# Mutating a nanobody against a bacterial DNA repair methyltransferase

The starting design is a 120-residue nanobody that meets its target with CDR2, CDR3 and part of its framework. The target is a methylated-DNA--protein-cysteine methyltransferase from Pseudomonadota. All structures and binding effects here are computed, not measured.

Target sequence: MTLICSQRFSTPLGPMYVSATDQGVCLLEFARAERIERESRDLEKRLRARTVLRENEHTRQAAREIAEYFQGTRHAFDIALHTPGTDFQRRVWAELGTIPFGHTTHYQAMAERLGRPDAVRAVGAAIGSNRIAVVIPCHRVIGKDGSLTGYAGGMQRKDWLLAHERGETAPDREPGLFDAEREPQIVPADNGWAG

Starting nanobody: EVQLVESGGGLVQPGGSLTLSCAASGFTFSDYGMAWYRQAPGKKRELVAGVNTLGSAYYMDSVKGRFTISRDNAKNSVYLQMNSLRAEDTAVYYCAAIGYDDSGTFKNYWGQGTLVTVSS

Structure prediction before any mutation:
Amino acid sequence: MTLICSQRFSTPLGPMYVSATDQGVCLLEFARAERIERESRDLEKRLRARTVLRENEHTRQAAREIAEYFQGTRHAFDIALHTPGTDFQRRVWAELGTIPFGHTTHYQAMAERLGRPDAVRAVGAAIGSNRIAVVIPCHRVIGKDGSLTGYAGGMQRKDWLLAHERGETAPDREPGLFDAEREPQIVPADNGWAG
Amino acid sequence: EVQLVESGGGLVQPGGSLTLSCAASGFTFSDYGMAWYRQAPGKKRELVAGVNTLGSAYYMDSVKGRFTISRDNAKNSVYLQMNSLRAEDTAVYYCAAIGYDDSGTFKNYWGQGTLVTVSS
Repeated sequence: MTLICSQRFSTPLGPMYVSATDQGVCLLEFARAERIERESRDLEKRLRARTVLRENEHTRQAAREIAEYFQGTRHAFDIALHTPGTDFQRRVWAELGTIPFGHTTHYQAMAERLGRPDAVRAVGAAIGSNRIAVVIPCHRVIGKDGSLTGYAGGMQRKDWLLAHERGETAPDREPGLFDAEREPQIVPADNGWAG
Repeated sequence: EVQLVESGGGLVQPGGSLTLSCAASGFTFSDYGMAWYRQAPGKKRELVAGVNTLGSAYYMDSVKGRFTISRDNAKNSVYLQMNSLRAEDTAVYYCAAIGYDDSGTFKNYWGQGTLVTVSS
């Protein structure tokens, strides 16, 4: 039985949760409880694993490198990743990894680079299924007109990340915008697990 | 065992040229996107160039027109042709592979690096 270790850590954009097997990070998300719960159950099925509230070497590294990213001292990550997906999802996520820090692209350009110029909606769906925020940089894909379009962590987090990467003054945010709404149940409630 | 072995680094004068090579083994090379990163002393590691599984290339702005990335799937190798070299190109250059292994698990792999020094 594979273990998924999971921990919470703070960022300027609110709490993040990171989960990892002994092979690497499989989940890294801003605090969106319903999404994290859904992804955690899916990862348990796909990886034949159980989640525990415990850090491991990968979750510690991810928290450290994300802190460095927000401080502006890190532009590329050394974090090992272990996240399953369909063949198409995997190709899209790998292509996202080619977008450098401080740069953006648009959905049609991504579809063209993937050899699927007719599949823009499917590319968008694969981008939205990314479980590894920031490190797989789905925030770097925007609309052709410059519109942010969507982001699983919320449009204001996307806007902040893009401004940060360009070296610009971060956009003002509404007070409390990034406060967690509720804590995700990373481990199922009937397990009684407290970590 | 996955290995990425960089070669071709060395000392070169400004305006000169150098070709870096990366030989890959231990994975299905054609399934991976390949990239070159660099890190100068006291600087952040940065992406220099990448090429996806379909041969589509991507470059950082400061190297566009001077550097060319290419891949040879038959030789399991990726190359970085560096022309018009400048002192600011001095760095350790790392080969990286991004993709999925035969089990369908997302992987990124790194080489040990090769030093490029551009000075008179």

Numbering runs sequentially along each chain, with no antibody scheme. In CDR3, binder Y100 rests against target R90, and binder F106 sits among target L81, A94 and I136. In CDR2, binder N52 hydrogen-bonds to target E95 and the R113 backbone, while binder L54 leans on target L114. The framework extends the footprint, with binder K44 against target T73 and H75, and binder L47 against target P100.

## G33Y

G33Y is predicted to bind more loosely than the starting design. This CDR1 glycine has no steady target contact, and with tyrosine the binder cannot be placed confidently. The ring may be hard to accommodate, or the loop may need glycine's flexibility.

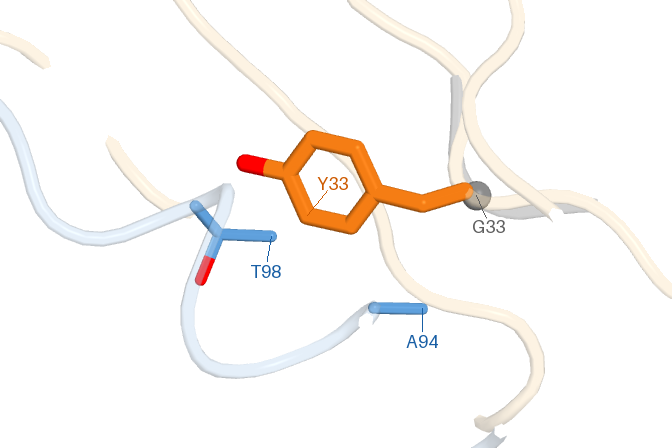
G33Y laid onto the earlier design's pose, with the old residue in gray, the new one in orange and target A94 and T98 in blue. Dashes in these pictures mark polar contacts in a single prediction; the text counts only contacts that most of the models share.

## G104Y

Against the target, the G104Y variant is predicted to perform better than the starting design. The CDR3 glycine only grazes target T83, P84, G85 and R90. Tyrosine lies against P84 and R90 and forms a backbone-to-backbone hydrogen bond with T83, and binder Y100 gains its own hydrogen bond to T83.

A flat ring suits both proline and the long arginine side chain, and replacing glycine may also steady the loop. G104Y is carried forward.

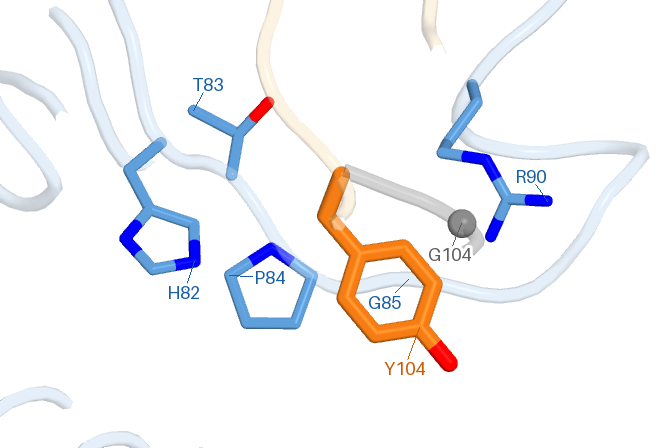
G104Y beside target H82, T83, P84, G85 and R90.

## G33Y again

With Y104 in place, the G33Y form is expected to grip far less tightly than the best design so far. Once more, a glycine with no lasting contact gives way to a tyrosine that leaves the binding mode uncertain. The CDR3 change apparently does nothing to help this position accept a ring.

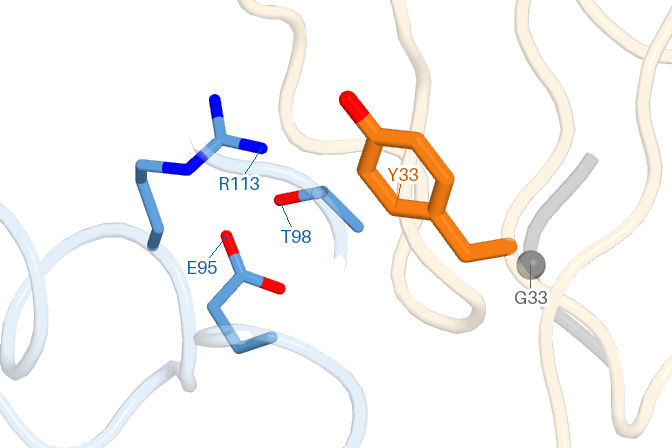
G33Y with target E95, T98 and R113.

## F106Y

F106Y is modelled as a looser binder than the best design so far. Binder F106 touches target L81 and A94 and pairs its backbone with that of L81, whereas the tyrosine variant has no reliable placement. Only a hydroxyl is added, so a plausible cause is the cost of putting a polar group into a hydrophobic patch.

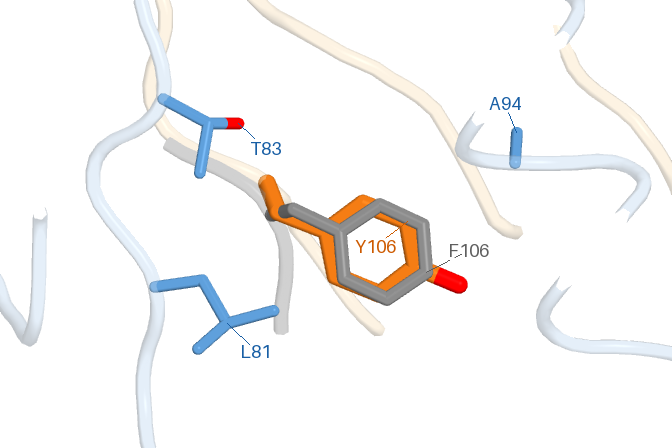
F106Y near target L81, T83 and A94.

## Y100N

The Y100N variant performs worse in the predictions than the best design so far. The CDR3 tyrosine hydrogen-bonds to target T83 and lies along R90. Asparagine yields no dependable model of the complex. It can form hydrogen bonds too, but is probably too short to do the same job.

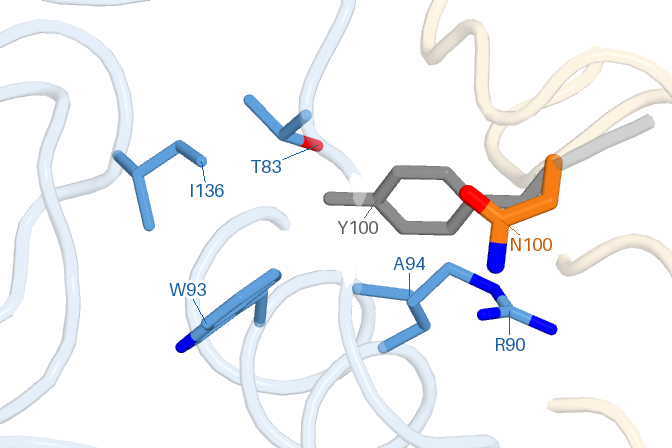
Y100N among target T83, R90, W93, A94 and I136.

## S56V

The S56V form is predicted to grip more tightly than the best design so far. At this CDR2 position, serine and valine both touch target R113, and the differences appear elsewhere. Binder M60 settles against target P100 and H103, and binder K44 gains a hydrogen bond to the target T73 backbone. Meanwhile, binder R45 loses its salt bridge to target D78, binder L47 leaves target T98, and the binder A57 backbone loses its hydrogen bond to target R113.

This suggests a shift in how the nanobody sits, though the local contact does not explain the gain. S56V is kept alongside G104Y.

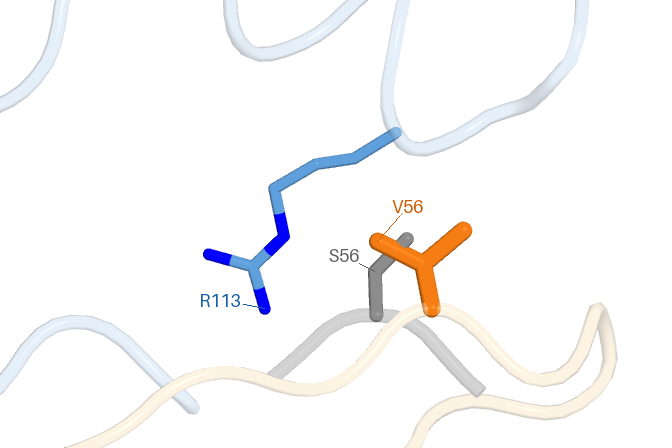
S56V next to target R113.

## F106L

F106L is expected to bind far more tightly than the best design so far. Leucine keeps phenylalanine's backbone hydrogen bond to target L81 and its packing against L81 and A94. Binder Y100 now also presses against target T83, while binder K44 gives up its hydrogen bond to target T73.

Such similar contacts hardly account for so large a gain. Perhaps a smaller, nonplanar hydrophobic side chain lets CDR3 seat more comfortably. F106L joins G104Y and S56V.

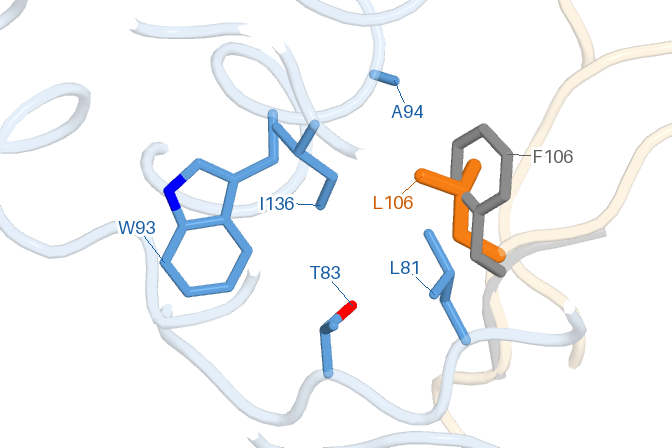
F106L among target L81, T83, W93, A94 and I136.

## Y100T

Against the target, Y100T is computed to perform far worse than the best design so far. Tyrosine here hydrogen-bonds to target T83 and nestles against both T83 and R90. With threonine, the complex cannot be modelled with confidence. Its hydroxyl sits close to the backbone, presumably too far from T83 to substitute.

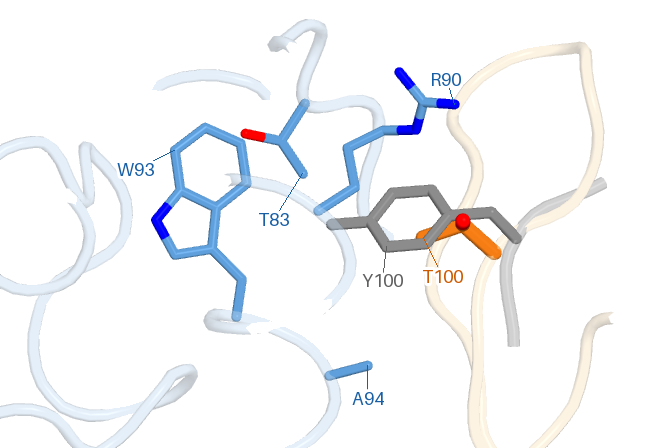
Y100T with target T83, R90, W93 and A94.

## L54R

The L54R form is expected to hold the target less tightly than the best design so far. In CDR2, leucine's contact with target L114 gives way to an arginine contact with G115. Binder K44 gains a hydrogen bond to target H75 and binder I98 reaches target G97, but these apparently fail to repay the loss of a hydrophobic leucine pairing.

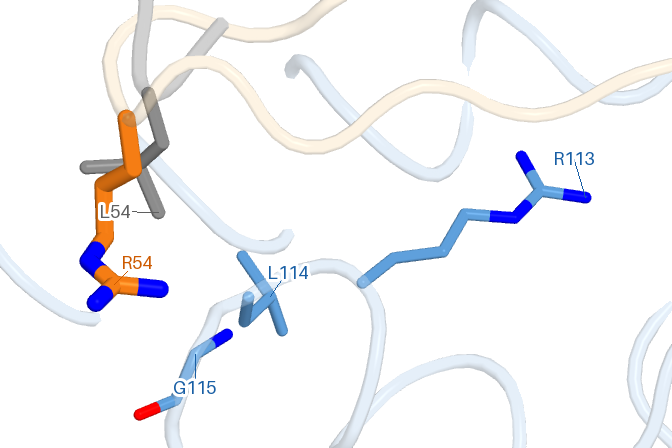
L54R beside target R113, L114 and G115.

## T105F

T105F is predicted to bind more loosely than the best design so far. The CDR3 threonine only brushes target Q23, L81 and H82, while phenylalanine makes fuller contact with Q23 and H82. Binder I98 and L106 also pick up target G97 and I136, respectively.

However, the binder S103 backbone loses its hydrogen bond to target H82, and binder Y100 loses its packing against target T83. The ring may win its new contacts by pulling the loop out of a better arrangement.

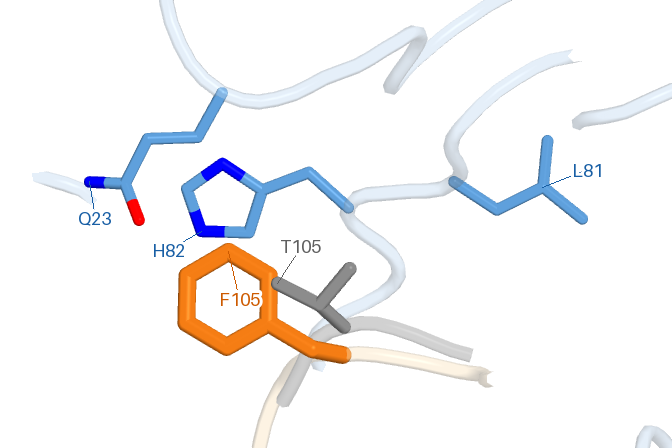
T105F near target Q23, L81 and H82.

## V56H

The V56H variant is predicted to fare worse than the best design so far. In that design, valine makes only glancing contact with target R113. Histidine lies against R113 and hydrogen-bonds to its backbone, so the contacts look richer and do not explain the loss. One possibility is that the new bond fails to cover the cost of stripping water from histidine.

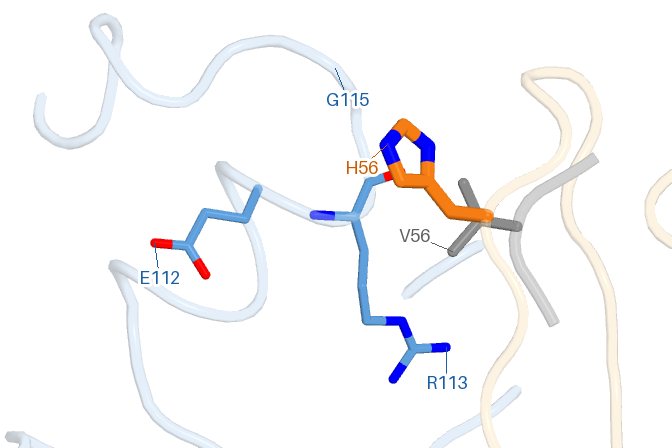
V56H with target E112, R113 and G115.

## Y100V

As modelled, the Y100V form grips far less tightly than the best design so far. Tyrosine's hold on target T83 and R90 is replaced by a complex with no trustworthy orientation. Valine has neither the reach nor the hydroxyl, which suggests that hydrophobicity alone is not enough here.

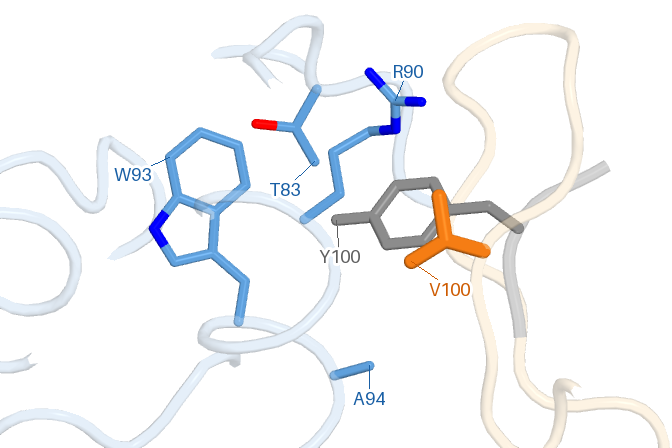
Y100V near target T83, R90, W93 and A94.

## L106M

In predicted binding, L106M is about level with the best design so far. Methionine retains the backbone hydrogen bond and packing with target L81, but touches W93 in place of A94. The patch seems to accept either aliphatic side chain. With no advantage to switching, leucine stays.

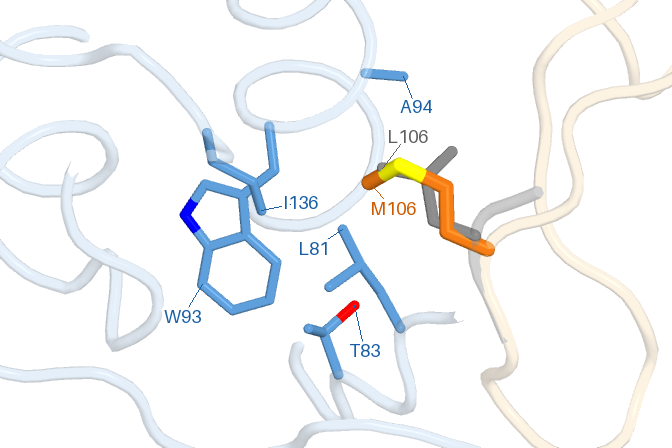
L106M among target L81, T83, W93, A94 and I136.

## Y58R

Against the target, Y58R is expected to do worse than the best design so far. The CDR2 tyrosine spans target T98 and R113. Arginine keeps only the R113 contact and brings a positive charge close to it, while binder M60 comes away from target P100. Repulsion and lost packing probably both contribute.

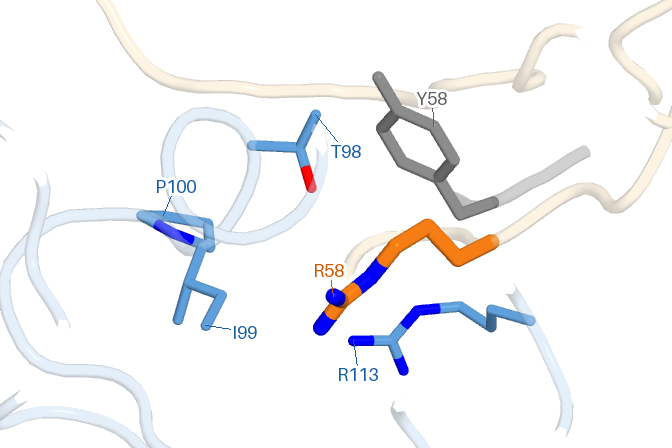
Y58R beside target T98, I99, P100 and R113.

## Y100S

The Y100S form has a far weaker predicted grip than the best design so far. Serine loses tyrosine's hydrogen bond and packing with target T83 and scarcely reaches R90. Binder L106 gains contact with target I136, without rescuing the variant. As with asparagine, threonine and valine, the side chain seems too short to bridge T83 and R90.

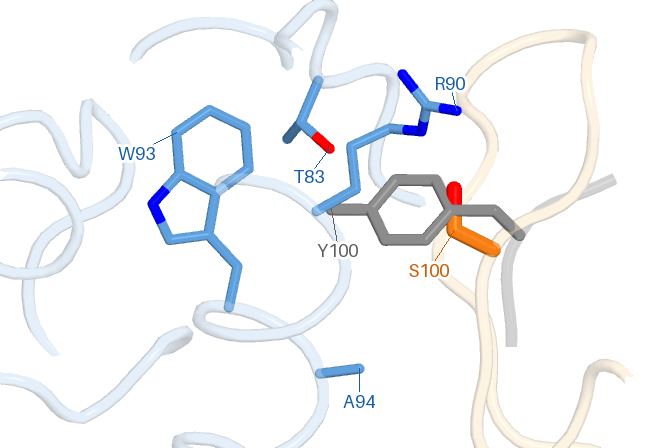
Y100S with target T83, R90, W93 and A94.

## L54K

L54K is computed to be a far looser binder than the best design so far. The contact with target L114 disappears, and lysine's charge ends up near target R91. Both positive replacements at this position forfeit L114, and the added repulsion may be why lysine costs more than arginine.

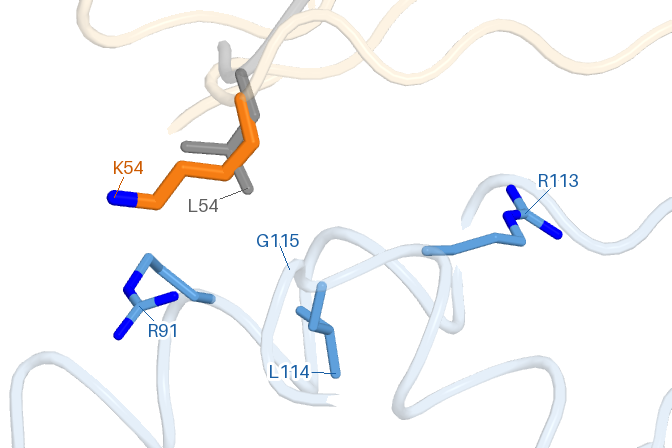
L54K near target R91, R113, L114 and G115.

## Y104I

The Y104I variant is computed to perform far worse than the best design so far. Isoleucine preserves the backbone hydrogen bond with target T83 and the contact with P84, but trades R90 for H82. Elsewhere, binder Y58 gains a hydrogen bond to target R113, binder I98 meets target A94 and G97, and binder M60 loses target P100.

Since the backbone bond survives, tyrosine's value probably lies largely in its ring covering R90, which neither glycine nor isoleucine does well.

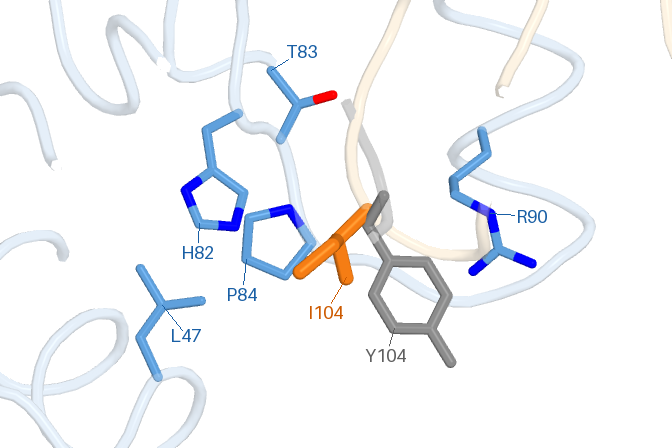
Y104I with target H82, T83, P84 and R90.

## The resulting design

The best design overall carries S56V, G104Y and F106L. It is predicted to bind far better than the starting design, and its interface is modelled with confidence.

Final nanobody: EVQLVESGGGLVQPGGSLTLSCAASGFTFSDYGMAWYRQAPGKKRELVAGVNTLGVAYYMDSVKGRFTISRDNAKNSVYLQMNSLRAEDTAVYYCAAIGYDDSYTLKNYWGQGTLVTVSS

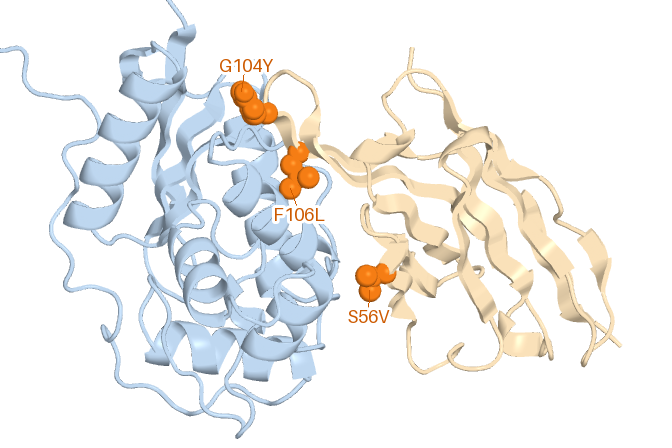
The whole final complex, with the target in pale blue, the binder in pale orange and the side chains changed by S56V, G104Y and F106L as orange spheres.

## What this target wants from a binder

The predictions favor a CDR3 whose backbone, at binder positions 103, 104 and 106, hydrogen-bonds along the target loop from L81 to T83. They favor tyrosines at binder 100 and 104, both lying against target R90. At binder 106, facing target L81 and the helix bearing W93 and A94, they prefer leucine or methionine to an aromatic ring.

In CDR2, the preferred residues are a hydrophobic leucine at 54 against target L114, a compact valine at 56, and a neutral, aromatic tyrosine at 58 across target T98 and R113. Binder N52 supplies hydrogen bonds and framework K44, L47 and M60 add packing, although no variant tests them.

On the binder side, the predictions argue against short side chains at 100, isoleucine at 104, tyrosine at 33 or 106, and positive charge at 54 or 58, near the target's arginines. They also disfavor phenylalanine at 105 and histidine at 56, where added local contact comes with weaker predicted binding.